A binder for this site on the DUF3606 domain-containing protein from Flavobacteriaceae faced a problem of mixed chemistry. The largely helical surface set leucine, isoleucine and methionine side chains among lysines, an arginine and other polar groups. A partner had to cover the nonpolar parts without stranding charges away from water.

Target sequence: MEDYTTLDKEYIKAFNQGYILAQETGLKADTLDKMKSDKLQKLNINSTRLNVVKLGMKQYETDQAQEKTKQKEKSHEQKHDDRSKGRSR

Starting binder, a 66-residue minibinder: MPLPIFWVKKKVRELLKQLKKAIKALEAIEAASSDDDDDDTEEIYEKIKEAVLDAFEDVVKQMDKE

Structure prediction before any mutation:
């Protein structure tokens, strides 16, 4: 049962863990970076996996920022932009 | 309304709550530390950072088991 999908599953899992961590706790990737990395190395988490976790956290941060901006602009400027094709009101 | 987290097991949910509390305490002390030059505040800050890292460890290890 050892193939490329096993390695991909581990990194996908790490990404999802980061996303869930940010979503559920508000933990930001920068906050994790500010804490002493010596303790994180004690967790026996390799640096590649930790980087993938941080990518998941950053993705949630980006999604939240874009979602709030998109909803506001979409409600008011939908009629002016080409991106609102078929949604004029 | 946020999406429910049905795939997160009860044990992980409890650990996430503990981590969230620690992170909120960290954010609160960081916001309050604009006063600075208080030895008790810095000691509390270091303890809160340790608590965040410990809770983070617990969550990650539990997620890896499941």
């Amino acid at each position: 049962m050892e193939d490329y999908t096993t390695l991909d599953k581990e990194y996908i899992k790490a990404f999802n863990q980061g996303y869930i961590l940010a979503q559920e706790t508000g933990l930001k990737a920068d906050t994790l970076d500010k804490m002493k990395s010596d303790k994180l190395q004690k967790l026996n988490i390799n640096s590649t996996r930790l980087n993938v976790v941080k990518l998941g956290m950053k993705q949630y941060e980006t999604d939240q920022a874009q979602e709030k901006t998109k909803q506001k602009e979409k409600s008011h400027e939908q009629k002016h932009d080409d991106r609102s094709k078929g949604r004029s009101r | 309304m946020p999406l429910p987290i049905f795939w997160v097991k009860k044990k992980v949910r409890e650990l996430l709550k503990q981590l969230k509390k620690a992170i909120k305490a960290l954010e609160a002390i960081e916001a309050a530390s604009s006063d600075d030059d208080d030895d008790d505040t810095e000691e509390i800050y270091e303890k809160i950072k340790e608590a965040v890292l410990d809770a983070f460890e617990d969550v990650v290890k539990q997620m890896d088991k499941e």

All structures and outcomes here were computed, and none was confirmed by experiment. Each design was built on the best one so far, called the baseline, and compared with it.

## Design 1: positions 57 and 60

The E57R, V60M variant was predicted to bind more tightly than the starting binder. In the binder's second helix, R57 lay against target L43, as the glutamate had. V60 had only grazed target Q17, L21 and I45, whereas the longer methionine packed against I45. Binder E30 also gained a salt bridge to target K34. Better nonpolar packing was a plausible cause, but neither edit was tested alone. Both were carried forward.

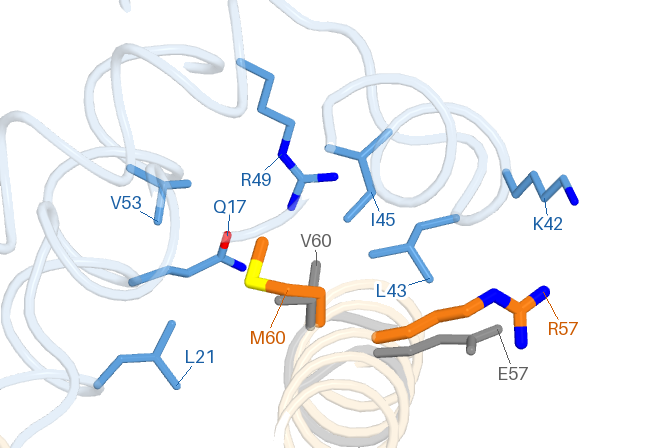
V60M and E57R near target Q17, L21, L43 and I45, with old side chains gray, new ones orange and target residues blue. In every panel, a dashed line is a polar contact in that particular model; the text counts only contacts that most of the models share.

## Design 2: position 23

Consider I23V, which left predicted binding about the same. In the first helix, the shorter valine kept target G26 and L27 but lost T25, suggesting that isoleucine's extra carbon was dispensable. The baseline stood.

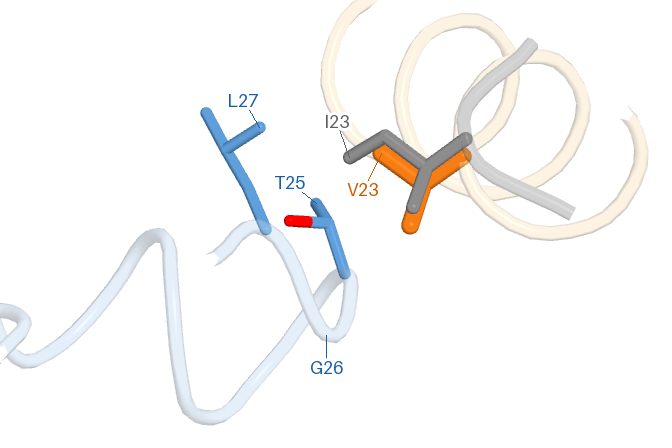
I23V beside target T25, G26 and L27.

## Design 3: position 19

When introduced into the baseline, L19A impaired predicted binding. Leucine had packed against target T25, which alanine scarcely reached. Binder L16 lost T25 too, and the bridge from binder E30 to target K34 disappeared. Despite new contacts from binder M60 to target Q17, the first helix seemed to need leucine's bulk to stay well seated.

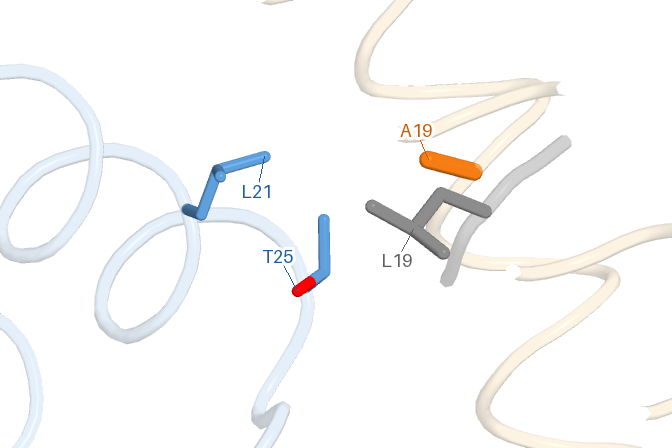
L19A with target L21 and T25.

## Design 4: positions 19, 26 and 30

The L19N, L26N, E30T variant was predicted to bind far less tightly, and no reliable arrangement of the complex emerged. Previously, binder L19 had covered target T25, L26 had brushed target T31, and E30 had paired with target K34. Making two leucines polar while removing a charge offered several possible causes, which could not be separated.

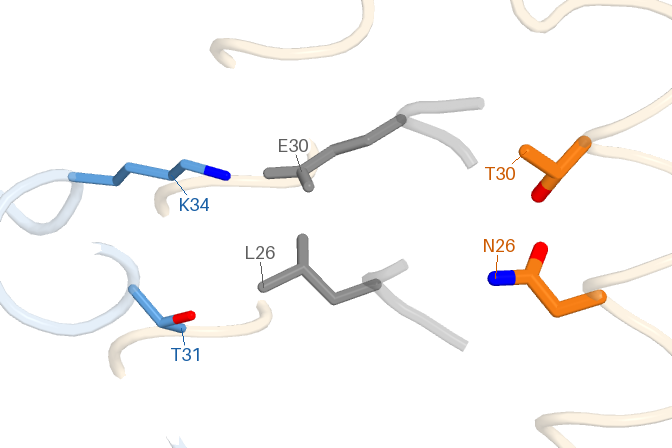
L26N and E30T overlaid on the baseline pose, near target T31 and K34.

## Design 5: positions 2 and 19

Consider P2A with L19E, which greatly worsened predicted binding and left the pose uncertain. Binder P2 had no lasting target contact, while L19 had rested on target T25. A carboxylate is costly to bury, so L19E was the likelier cause, though it was not isolated.

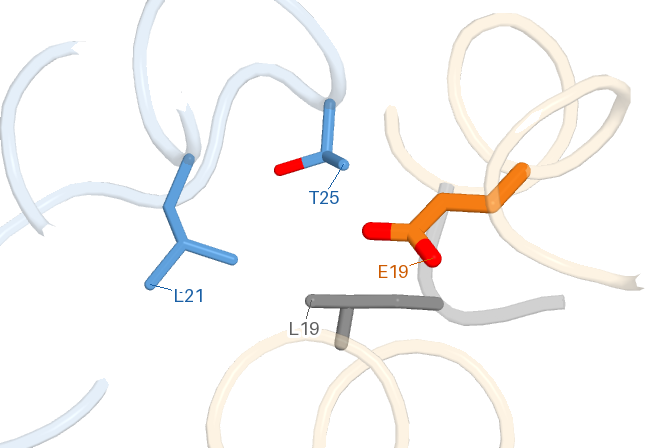
L19E overlaid on the baseline pose, near target L21 and T25.

## Design 6: positions 27, 60 and 64

Introduced together, E27A, M60S and D64Y severely impaired predicted binding, leaving no dependable pose. Binder E27 had only skimmed target G26, but M60 had packed on target I45, and D64 had made a hydrogen bond to target Q17 and a salt bridge to R49. Both nonpolar reach and charge pairing were removed, and either might have mattered.

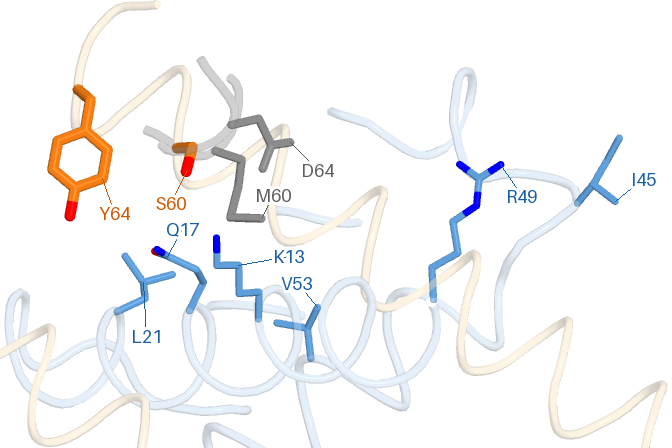
M60S and D64Y with target K13, Q17, I45 and R49.

## Design 7: positions 16, 20 and 57

The L16N, K20T, R57L variant was expected to bind much more weakly and could not be placed with confidence. Binder L16 had lain against target E24 and T25, K20 against T25, and R57 against L43. Long charged residues can pack through their carbon chains, so shortening all three side chains may have cost surface coverage.

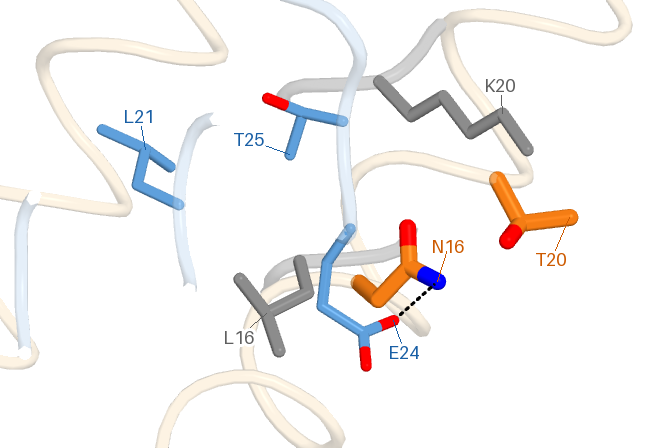
L16N and K20T near target L21, E24 and T25.

## Design 8: positions 49, 56 and 64

Consider K49F, F56Y and D64E, which together sharply worsened predicted binding and gave no trustworthy pose. Binder K49 had touched target M35, and F56 had sat among target L21, L27, L32, L50 and V53. Tyrosine could have brought an unpaired hydroxyl into that pocket, while glutamate could have overshot aspartate's links to target Q17 and R49. Neither explanation was tested separately.

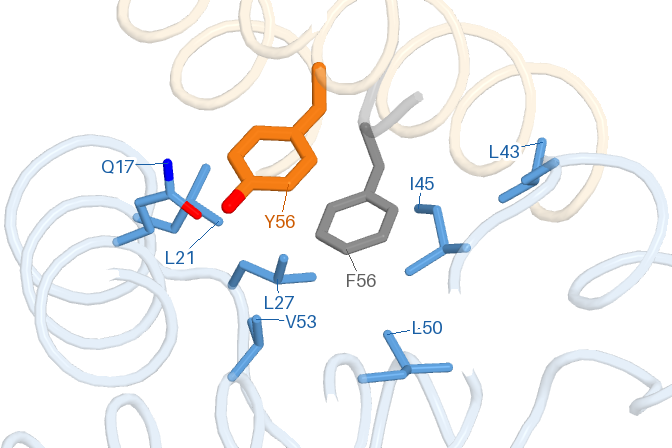
F56Y overlaid on the baseline pose, among target L21, L27, L50 and V53.

## Design 9: position 53

On its own, L53V had little effect on predicted binding. Valine retained target M35, K39 and L43 while losing L40, so a smaller nonpolar side chain apparently sufficed. The baseline kept leucine.

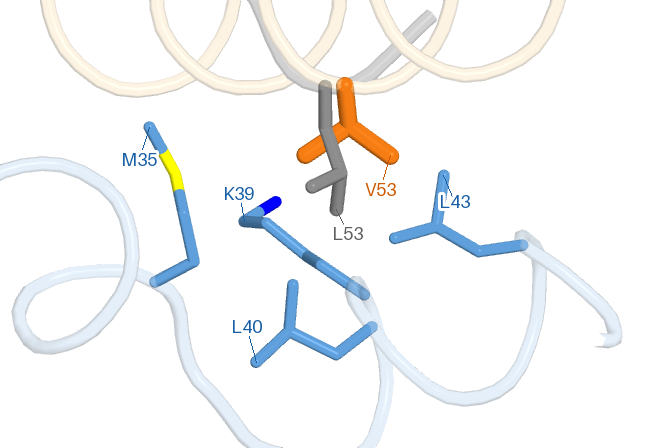
L53V with target M35, K39, L40 and L43.

## Design 10: position 64

The D64Y variant was predicted to bind far less tightly, with no settled pose. Aspartate had engaged target Q17 and R49, and a bulky, neutral tyrosine could not replace the salt bridge. This edit alone was enough to produce a loss like that of design 6, which therefore said little about its other edits.

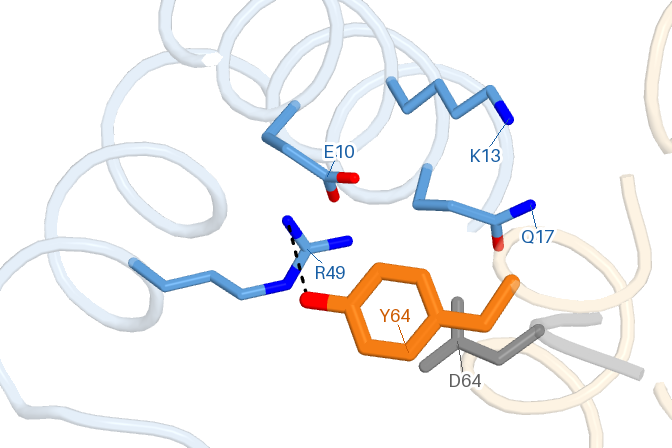
D64Y near target E10, K13, Q17 and R49.

## Design 11: position 49

Consider K49E, which left predicted binding essentially unchanged. Glutamate kept the contact with target M35 and added a salt bridge to target K39. Exposed ion pairs compete with water, which may explain why this one brought no clear benefit. The edit was not retained.

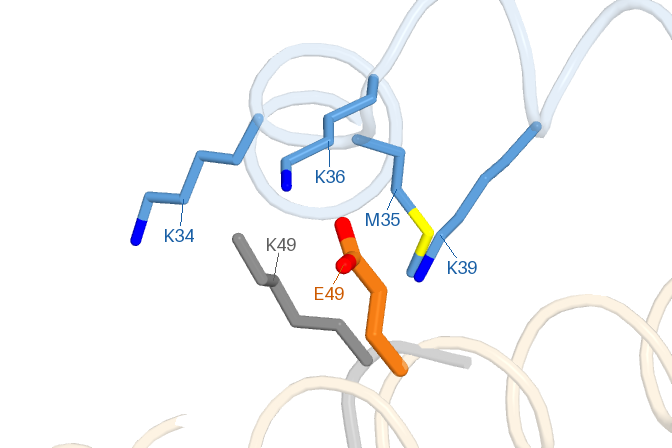
K49E beside target K34, M35, K36 and K39.

## Design 12: position 26

Placed in the baseline, L26R greatly impaired predicted binding, and the pose became unreliable. Leucine had made only glancing contact with target T31, so the contacts did not explain the loss. Arginine might have disturbed the binder's own packing or been repelled by nearby target K34.

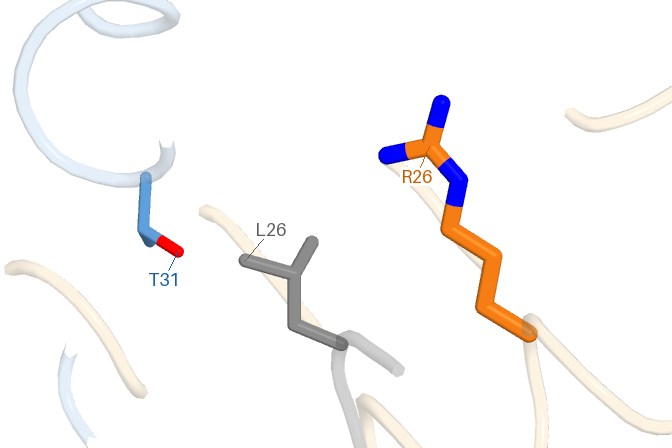
L26R overlaid on the baseline pose, near target T31.

## Design 13: positions 5 and 52

The I5F, V52E variant was predicted to bind much less tightly and had no convincing pose. Binder I5, in a loop, had just reached target E24, whereas V52 had packed against target M35. Placing a charge against methionine seemed the greater liability, although phenylalanine could have contributed.

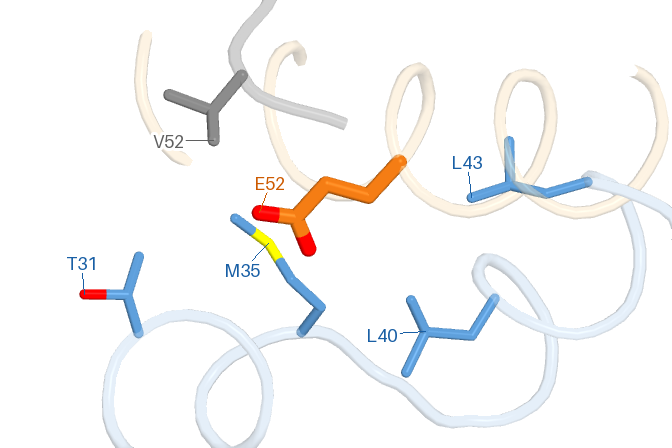
V52E overlaid on the baseline pose, near target T31, M35, L40 and L43.

## Design 14: positions 27, 30 and 56

Consider E27K, E30K and F56E, which greatly worsened predicted binding and left the placement in doubt. Binder E27 had been marginal to the interface, but E30K put a like charge where target K34 had found a partner. F56E also put a carboxylate where the ring had met target leucines and V53. Either could have accounted for the loss.

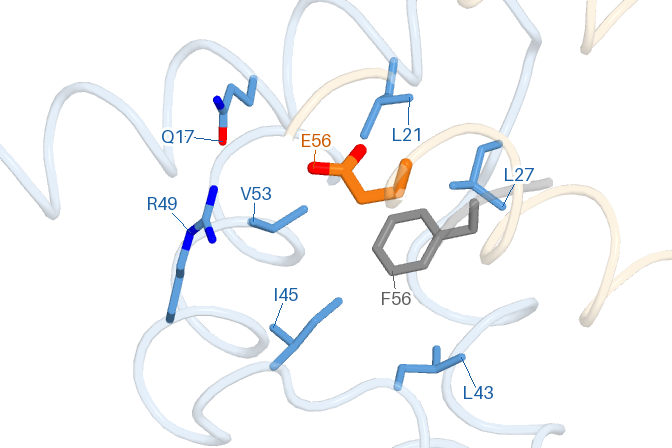
F56E overlaid on the baseline pose, among target L21, L27, L43 and V53.

## Design 15: position 56

When introduced alone, F56M improved predicted binding. Methionine kept target L21, L27 and L32, gave up L50 and V53, and reached L43. Binder D54 gained a salt bridge to target K42, and binder M60 now packed on target L21. A flexible side chain that remained nonpolar may have let the second helix settle better than the rigid ring did. This became the baseline.

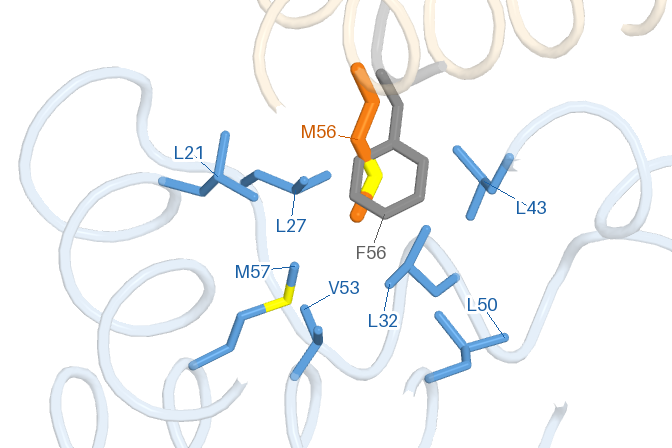
F56M among target L21, L27, L32, L43, L50 and V53.

## Design 16: positions 1, 23 and 35

The M1S, I23V, D35A variant was predicted to bind more tightly than the new baseline. Binder positions 1 and 35 had no persistent target contacts before or after. V23 kept target L27 but lost T25, and binder E46 lost a salt bridge to target K39. The contacts did not explain the gain, and I23V alone had been neutral on the earlier baseline. All three edits were carried forward.

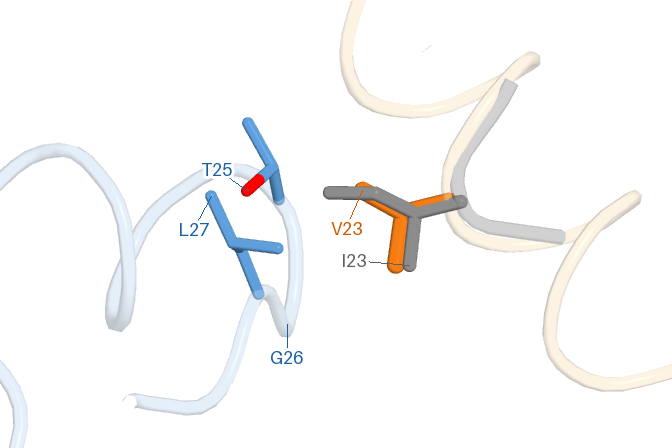
I23V with target T25, G26 and L27.

## Design 17: position 4

Consider P4Y, which made little difference to predicted binding. Neither proline nor tyrosine at this loop position held a contact with the target, so the ring apparently had nothing to add. The baseline stood.

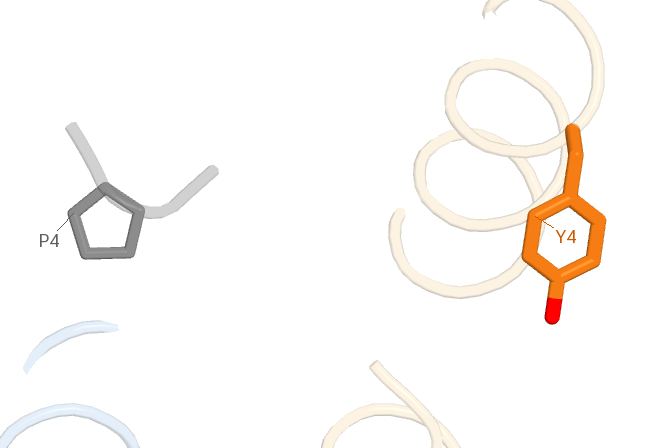
P4Y with the old binder overlaid on the new pose and no target residue close enough to draw.

## Design 18: position 49

In this baseline, K49H had no clear effect on predicted binding. Histidine packed on target M35 as lysine had. Binder E46 gained a bridge to target K36, while binder E50 and R57 lost contacts with target K42. As with K49E, the position seemed indifferent to charge, and the edit was not kept.

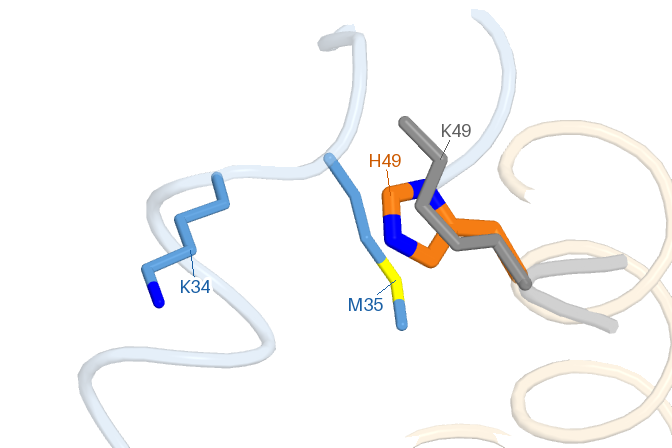
K49H beside target K34 and M35.

## What the target asked of a binder

Design 16 was the best overall, carrying M1S, I23V, D35A, F56M, E57R and V60M. It was predicted to bind far better than the starting binder, with a confidently modelled interface.

Final sequence: SPLPIFWVKKKVRELLKQLKKAVKALEAIEAASSADDDDDTEEIYEKIKEAVLDAMRDVMKQMDKE

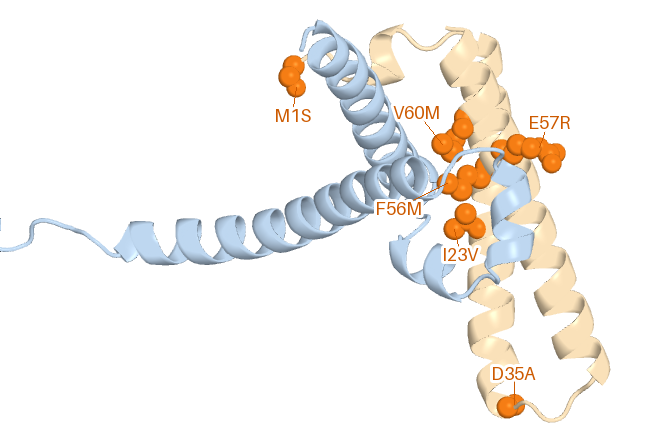
The final complex, with the target pale blue, the binder pale orange and side chains changed from the start as orange spheres.

The predictions favored a nonpolar face on the binder's second helix. Methionine outdid phenylalanine at position 56, against target L21, L32 and L43. Binder V59 and M60 covered target L21, M63 met target Q17 and I20, and V52 and L53 covered target M35, with valine also tolerated at 53. On the first helix, the predictions favored leucine at 19 against target T25, and accepted valine or isoleucine at 23 against target L27.

Around that face, the favored design paired acidic side chains with basic target residues: binder D64 with K13 and R49, E30 with K34, E50 with K39 and K42, and D54 with K42. Position 49 was permissive, and an extra salt bridge there gave no predicted advantage.

The clearest edits to avoid were L19A, L26R and D64Y, each of which weakened predicted binding alone. Polar or charged replacements at binder positions 16, 19, 52 and 56 also appeared unfavorable, though that evidence came only from combined edits.